The target is a bacterial four helix bundle protein.

Target sequence: MGNYKELIVWQKSVDLVTDIYSCTKNFPKEELYSLTSQIRRSSISIPSNIAEGHSRRSQIDYLQFLKIARGSCAEFETQLIISKNLNYLNTDEFDHLSKKSEEIAKMLNALITKLQTNS

Starting nanobody, numbered sequentially along the chain: QVQLVETGGGLVQAGGSLRLSCAASGSIDSIRYMGWFRQAPGKEREFVATINVRFGSTYYADSVKGRFTISRDNGKNMVYLQMHSLKPEDTAIYYCAAGPTFLIRRPNGVDYWGQGTQVTVSS

Backbone model:
């Protein structure tokens, strides 16, 4: 089955996107087409790639898209660190977003390992 | 438009327990987080607890950790604050809070407030 919307990892990834859009509203306007755009894009890529991979009828394709989503998590975490170092995020915001991203990455890793082991 | 209605406040002796309820109504589909703040006389409004209403993850202020539990019903429009081992220092007006992100941990991040319910803990 079926509907990627029932996947917990997808649901948590969408929730992360909602959080980052709120946190980045107050980033400096000079970042709108730079860091703000990049971190929003990487965050969106996580649930987007989970959904696309799950919608394919090929386990090989599913695995490939999950690896892309995992890569987007690493890109996103890098951009979170940069945002914290530039004082665009305070410690509470960074810790929350980083913890959610780490949880999603762990869920993706577990799923990737499971699919590789069983195929 | 979201309305939040608190119930369950009252007078309780120190060491006692009390359960607060918050009912959300209206356009609640956009709410992802609900929680509680409190305000003691002469003090600023203070964060108590929050819950992600979809996933159930919780976050507590250090002052209540281990004594208070925030929970939700399956319908996602009721949130509860179970308070145990109550102290006179817990006396305050307790406010339900709601919003779309975890930023409701701060007053500026709250989109909707309830009117508050009084909790008084006598020694």
């Amino acid at each position: 089955m079926g509907n990627y919307k029932e996947l917990i990892v997808w649901q948590k990834s969408v929730d992360l996107v909602t959080d980052i859009y709120s946190c980045t509203k107050n980033f400096p306007k000079e970042e709108l087409y730079s860091l703000t755009s990049q971190i929003r894009r990487s965050s969106i890529s996580i649930p987007s790639n989970i959904a696309e991979g799950h919608s394919r009828r090929s386990q090989i394709d599913y695995l490939q898209f999950l690896k892309i989503a995992r890569g987007s998590c690493a890109e996103f975490e890098t951009q979170l660190i940069i945002s914290k170092n530039l004082n665009y995020l305070n410690t509470d915001e960074f810790d929350h977003l980083s913890k959610k991203s780490e949880e999603i990455a762990k869920m993706l890793n577990a799923l990737i390992t499971k699919l590789q082991t069983n195929s | 438009q979201v309305q939040l209605v608190e119930t369950g406040g009252g007078l309780v002796q120190a060491g006692g327990s009390l359960r607060l309820s918050c009912a959300a109504s209206g356009s609640i589909d956009s709410i992802r987080y609900m929680g509680w703040f409190r305000q003691a006389p002469g003090k600023e409004r203070e964060f108590v607890a929050t819950i992600n209403v979809r996933f159930g993850s919780t976050y507590y202020a250090d002052s209540v950790k281990g004594r208070f539990t925030i929970s939700r019903d399956n319908g996602k429009n009721m949130v509860y604050l179970q308070m145990h081992s109550l102290k006179p220092e817990d006396t305050a007006i307790y406010y339900c809070a709601a919003g779309p992100t975890f930023l409701i941990r701060r007053p500026n991040g709250v989109d909707y407030w309830g009117q508050g319910t009084q909790v008084t803990v006598s020694s």

All structures and binding effects here are computed rather than measured, and they may be mistaken.

## Design 1: R32D and L103A

Combining R32D in CDR1 with L103A in CDR3 is predicted to weaken binding. In the starting nanobody, R32 only grazes the target's D15, while L103 packs against its S22. The variant has no reliable pose, so its contacts cannot be read. An aspartate near D15 could be repelled, and alanine offers less packing surface, but either substitution could be responsible.

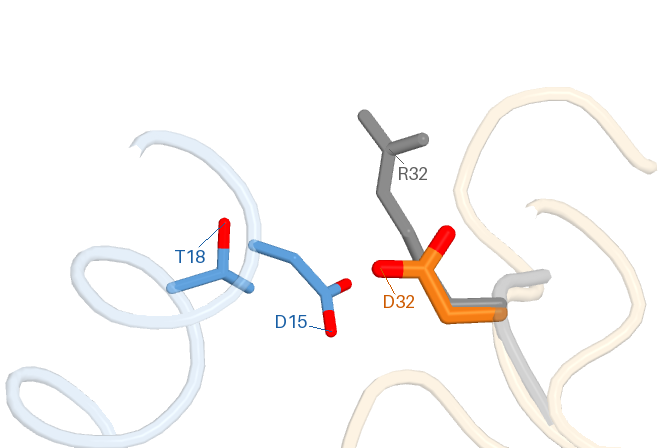
R32D, laid onto the starting pose, near target D15 and T18, with the old side chain gray, the new one orange and target residues blue. Here and below, any dashes link polar atoms that lie close in one sampled model; the text goes by what most predictions agree on, which may be fewer bonds.

## Design 2: Y59F, F102M and R106K

With Y59F in CDR2 and F102M and R106K in CDR3, the design underperforms in silico. Originally Y59 brushes the target's D92, F102 lies against its D19, C23, E93 and H96, and R106 forms a salt bridge with its E93. The substitutions look conservative, yet together they remove a hydroxyl, a flat ring and a guanidinium group, and the placement becomes uncertain.

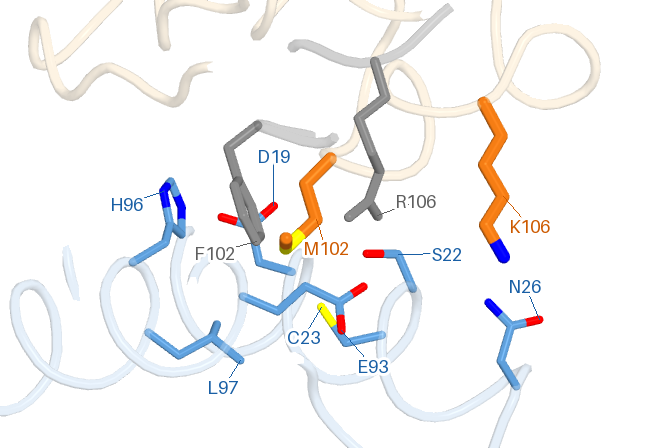
F102M and R106K with target residues including D19, C23, E93 and H96.

## Design 3: R32G, Y33F and Y59R

R32G and Y33F in CDR1, together with Y59R, give a poorer predicted binder. All three original residues touch the target lightly: R32 at D15, Y33 at D15, D19, H96 and K100, and Y59 at D92. No dependable pose emerges, and such faint contacts do little to explain why.

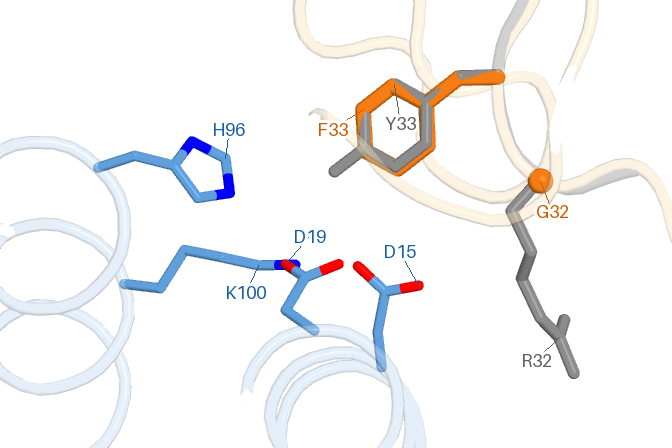
Y33F and R32G, laid onto the starting pose, near target D15, D19, H96 and K100.

## Design 4: Y59N, L103K and R106S

The predicted effect of Y59N, L103K and R106S is negative, and again the nanobody cannot be placed with confidence. Serine is too short and lacks the charge to replace R106's salt bridge with target E93, while lysine brings a charge to where L103 packs on target S22. Both are plausible costs, inseparable from the loss of the Y59 ring.

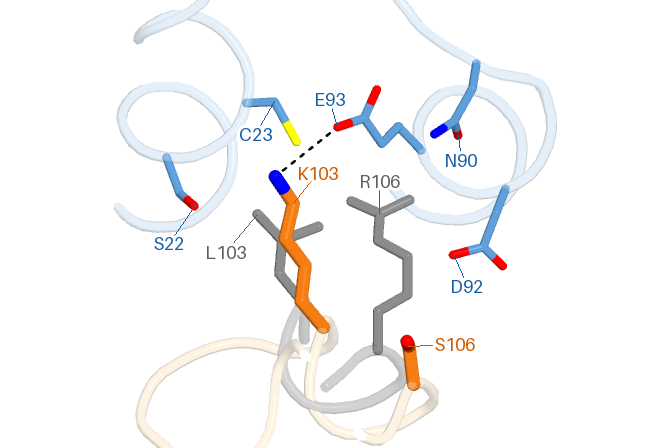
L103K and R106S with target S22, C23, N90, D92 and E93.

## Design 5: N52F and R106W

Pairing N52F in CDR2 with R106W is predicted to weaken binding. The nanobody's N52 hydrogen-bonds to target D15, and its R106 pairs with target E93. Bulky aromatics are probably poor partners for these carboxylates, though the modelled complex is too uncertain to show it. The starting sequence remains the baseline.

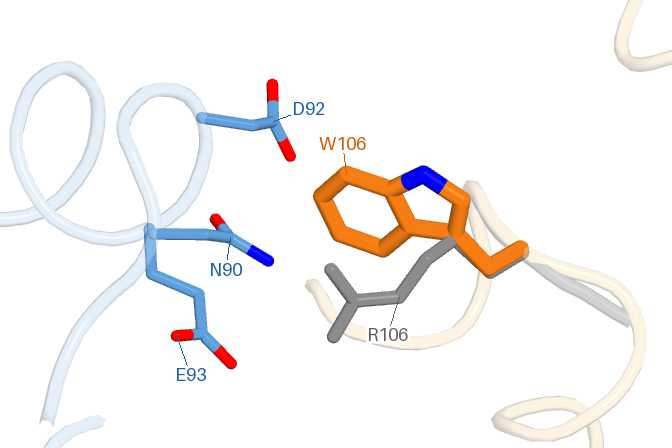
R106W, laid onto the starting pose, near target N90, D92 and E93.

## Design 6: R105S and G109R

The CDR3 pair R105S and G109R outperforms the starting nanobody in silico. R105 gives up a salt bridge with target D92 and a hydrogen bond to target H96, leaving a serine that just reaches D92. At 109, where glycine makes no lasting contact, arginine hydrogen-bonds to target N26.

Meanwhile, the nanobody's Y33 now packs on target D19 and hydrogen-bonds to D19 and H96. Moving the arginine along the loop may let the nanobody seat better, though neither substitution can take sole credit. Both enter the baseline.

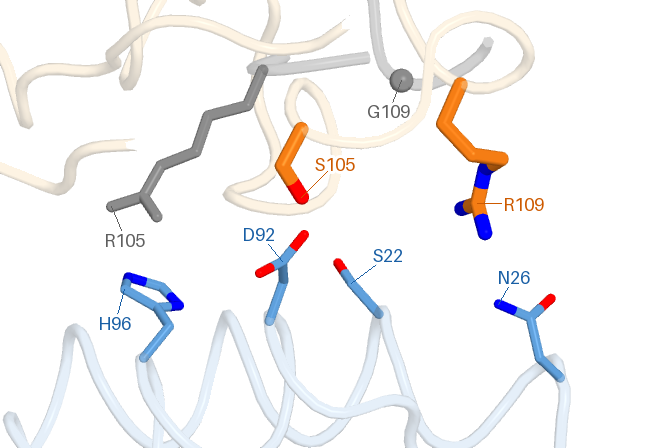
R105S and G109R with target S22, N26, D92 and H96.

## Design 7: T101L and R109S

T101L and R109S, both in CDR3, make a poorer predicted binder. Serine at 109 loses the hydrogen bond to target N26, and leucine at 101, despite its size, touches target S22 less than threonine does. Nearby, the nanobody's F102 loses its packing on target L97, and L103 comes away from target C23 and E93. The loop seems to loosen as a whole, so the baseline stands.

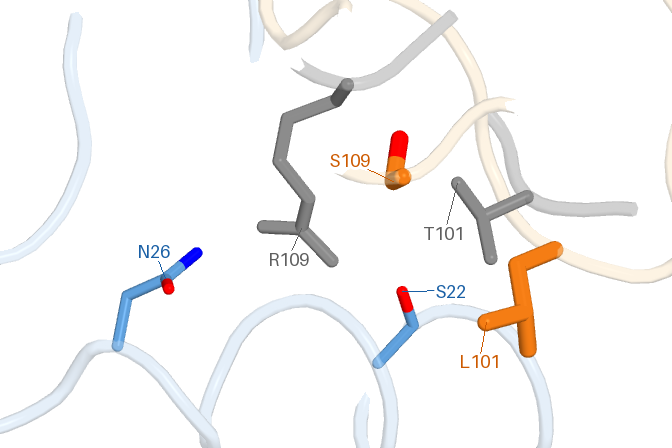
T101L and R109S with target S22 and N26.

## Design 8: R106Y

R106Y alone is predicted to weaken binding sharply, leaving no trustworthy pose. Tyrosine can donate a hydrogen bond, but it cannot reproduce arginine's salt bridge with target E93. This isolates a position also changed in designs 2, 4 and 5. Since the lysine variant fares poorly too, arginine's reach and geometry may matter alongside its charge, although lysine is never tested alone.

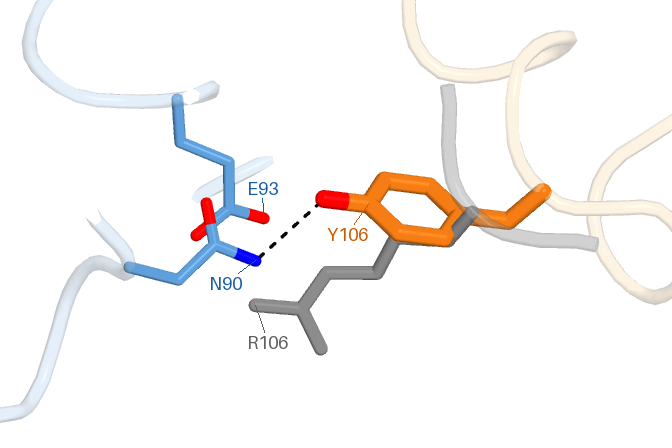
R106Y with target N90 and E93.

## Design 9: S57Y

For S57Y in CDR2, the predicted effect is positive. Serine scarcely reaches target E103, whereas tyrosine hydrogen-bonds to it and packs against target K12, K100 and E103. This suits a charged helical face: the ring can lie on the aliphatic stems of long side chains while the hydroxyl meets a carboxylate.

CDR3 also adjusts. Its I104 gains packing on target D92 and H96, and S105 hydrogen-bonds to target N90, while L103 loses contact with target C23 and E93. S57Y joins the baseline.

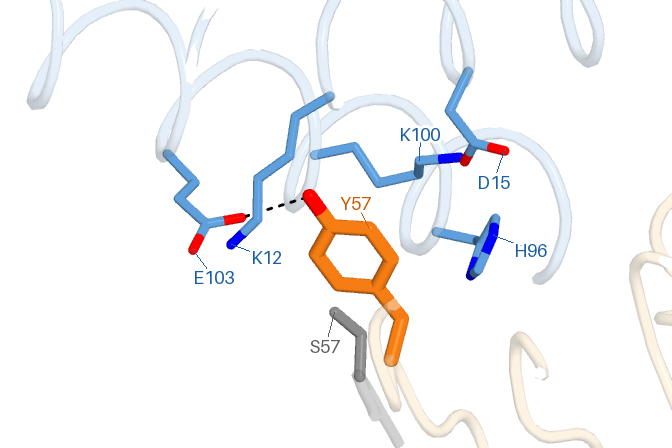
S57Y with target K12, D15, H96, K100 and E103.

## Design 10: T101S

T101S leaves predicted binding essentially unchanged. Both side chains merely skim target S22, so threonine's methyl group seems dispensable. The nanobody's L103 regains packing on target C23 while I104 loses it on target H96. The baseline keeps threonine.

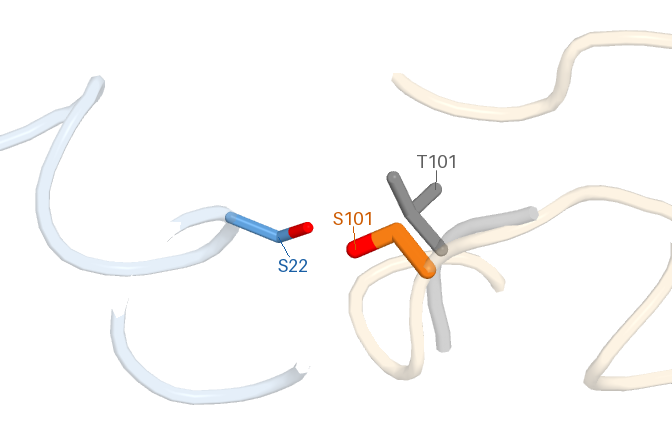
T101S beside target S22.

## Design 11: R32K

R32K underperforms in silico by a wide margin. In the current baseline, R32 forms salt bridges with target D15 and D19, hydrogen-bonds to the D15 backbone and packs on target T18, despite lying near the positive charge of target K100. Lysine keeps the salt bridges and backbone bond, and exchanges the T18 packing for a hydrogen bond.

These contacts do not explain so large a drop. Arginine's broad, flat guanidinium may simply fit between the aspartates better than a compact amine.

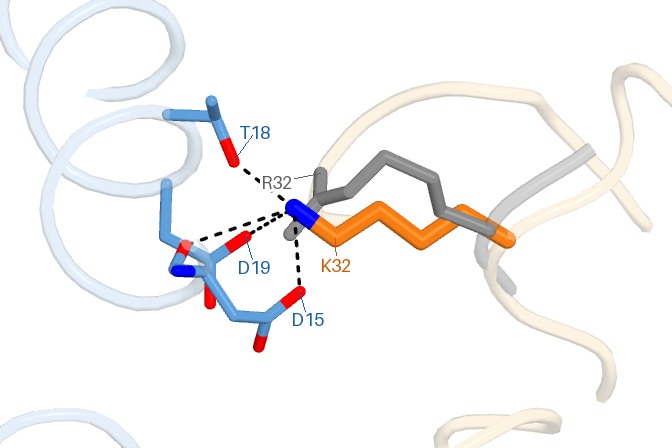
R32K with target D15, T18 and D19.

## Design 12: Y57W and S105G

Y57W with S105G is predicted to weaken binding. Tryptophan retains the hydrogen bond to target E103 and the packing on K100, but no longer packs on the target's K12 or E103. Glycine drops S105's hydrogen bond to target N90 and may make CDR3 more flexible. Either loss could account for the result.

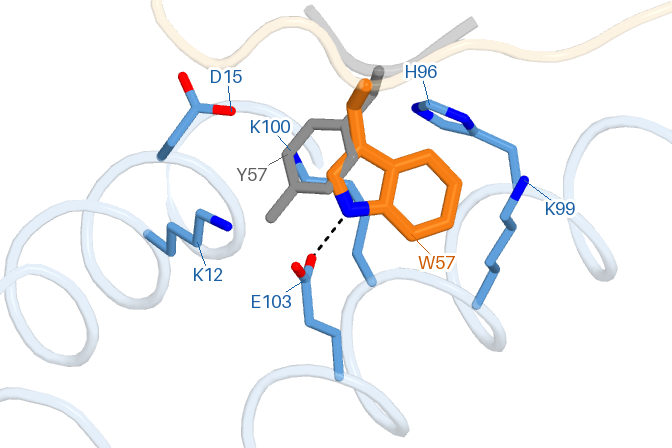
Y57W with target residues including K12, K100 and E103.

## Design 13: N52H, T101S and N108E

N52H in CDR2, with T101S and N108E in CDR3, yields a better predicted binder. Histidine preserves asparagine's hydrogen bond to target D15 and adds packing against it. Unlike the phenylalanine in design 5, it offers a ring that is also a donor.

S101 still only brushes target S22, and neither residue at 108 has a steady contact. Histidine is thus the likeliest contributor, but it is not tested alone, and E108 could act indirectly. All three substitutions carry forward.

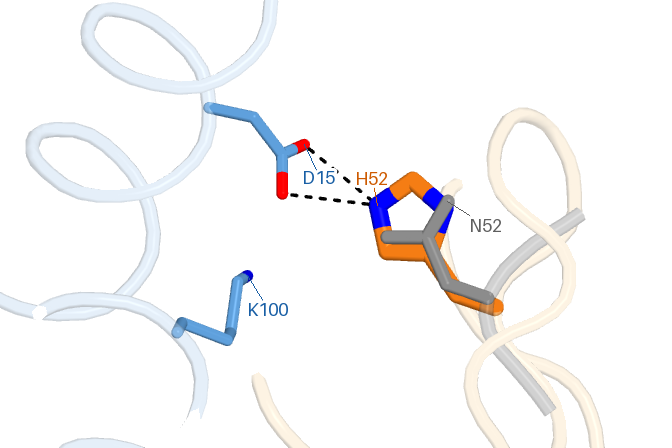
N52H with target D15 and K100.

## Design 14: R32K, Y57F and S105N

The predicted effect of R32K, Y57F and S105N is strongly negative. K32 keeps the salt bridges to target D15 and D19 but loses the bond to the D15 backbone. Y57, which in this baseline packs on target H96 and K100, becomes a phenylalanine that packs on K100 and E103 without the hydrogen bond to E103. N105 loses touch with target N90.

Elsewhere, the nanobody's Y59 leaves target D95 and F102 gains target C23. Given design 11, R32K could explain much of the drop, so the cost of the other substitutions is unclear.

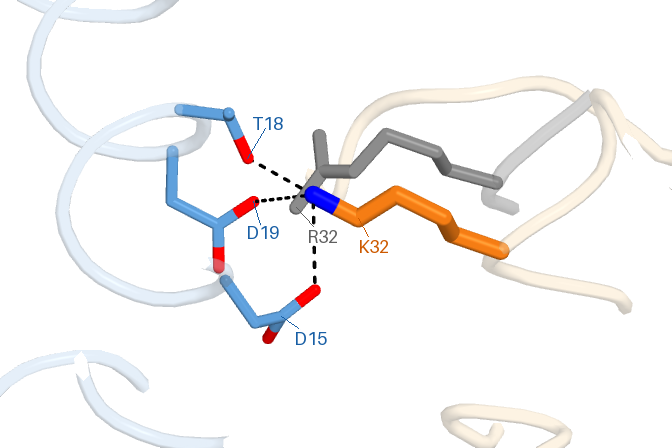
R32K with target D15, T18 and D19.

## Design 15: Y59L, F102H and S105K

Y59L, F102H and S105K produce a much poorer predicted binder. In the baseline, F102 packs across target D19, E93, H96 and L97, with a backbone hydrogen bond to target S22. The smaller, more polar histidine keeps only the E93 contact. L59 still packs on target D92 but lacks tyrosine's hydrogen bond to it and its packing on D95.

K105 trades the hydrogen bond to target N90 for a salt bridge with D92, which evidently does not compensate. Position 102 shows the greatest visible loss, though its share is not isolated.

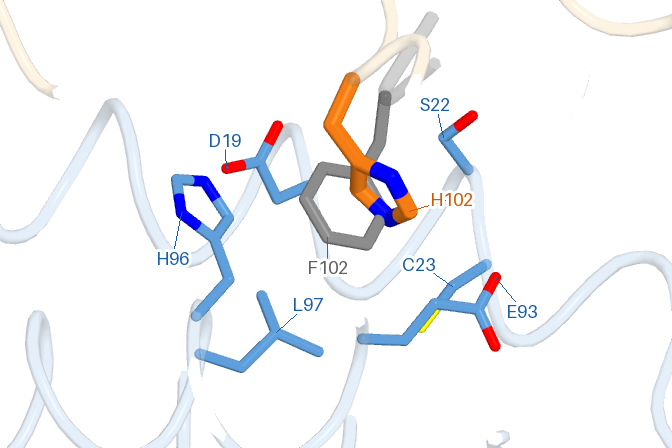
F102H with target D19, S22, C23, E93, H96 and L97.

## Design 16: Y57P

Y57P is predicted to weaken binding severely. Proline retains neither the packing on target H96 and K100 nor the hydrogen bond to E103. The nanobody's Y59 also lets go of target D92 and D95, while F102 picks up target C23. Besides removing a useful ring, proline probably distorts this stretch of CDR2.

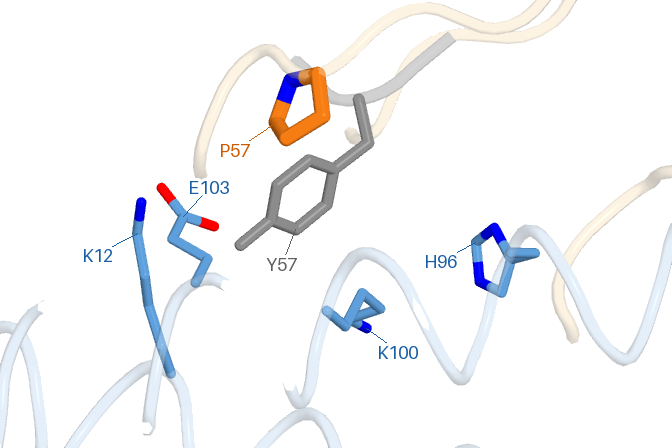
Y57P with target K12, H96, K100 and E103.

## Design 17: R54M

R54M in CDR2 performs about as well as the baseline in silico. Arginine hydrogen-bonds to target Q11, while methionine makes no persistent contact. That bond appears to contribute little, perhaps because water competes for it. The baseline retains R54.

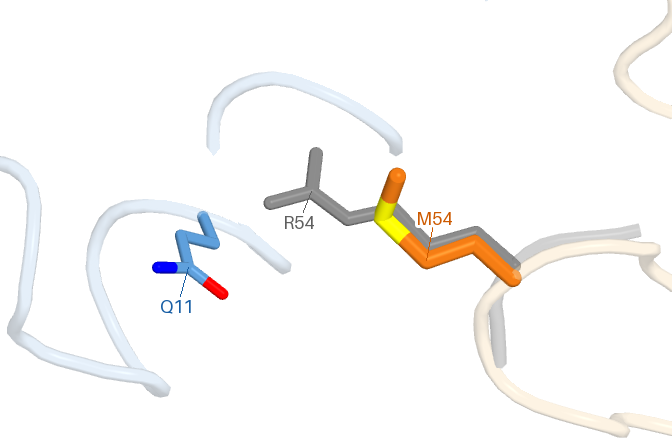
R54M near target Q11.

## The final design

Design 13 is the best overall, carrying N52H, S57Y, T101S, R105S, N108E and G109R. It far outperforms the starting nanobody in silico, and its interface is modelled with confidence.

Final sequence: QVQLVETGGGLVQAGGSLRLSCAASGSIDSIRYMGWFRQAPGKEREFVATIHVRFGYTYYADSVKGRFTISRDNGKNMVYLQMHSLKPEDTAIYYCAAGPSFLISRPERVDYWGQGTQVTVSS

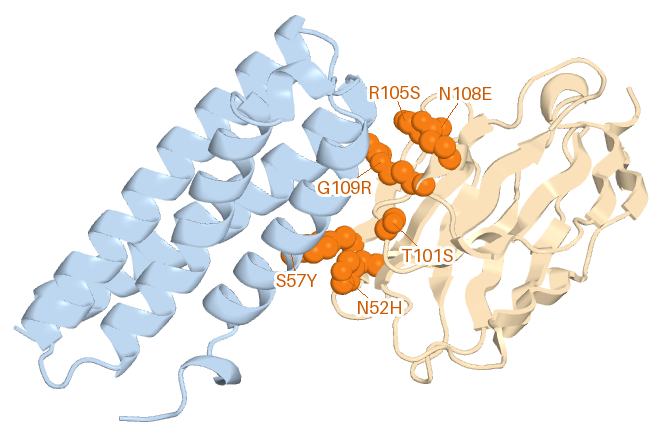
The final complex, with the target pale blue, the nanobody pale orange and side chains that differ from the start as orange spheres.

## What this target wants

The predictions favor arginines against the target's acidic residues: R32 at D15 and D19, and R106 at E93. The nanobody's R109 also pairs with target E93 while reaching C23 and N26. Single substitutions support R32 and R106 most directly.

They also favor rings that combine packing with hydrogen bonding. The clearest case is Y57, against target H96, K100 and E103. With less direct evidence, Y33 suits target D19 and K100, H52 suits D15, and Y59 suits D92 and D95.

Nonpolar packing comes from F102 on target D19, E93, H96 and L97, from I104 on D92 and H96, and from F55 on Q11, K12 and D15, although the last two positions are untested. A small serine at 105 serves target N90, while 101 accepts serine or threonine and 54 tolerates methionine.

The predictions argue against lysine at 32, proline at 57 and replacing R106 or, less certainly, F102. Matching a charge or adding a salt bridge is not enough here, and the shape of the side chain seems to matter as well.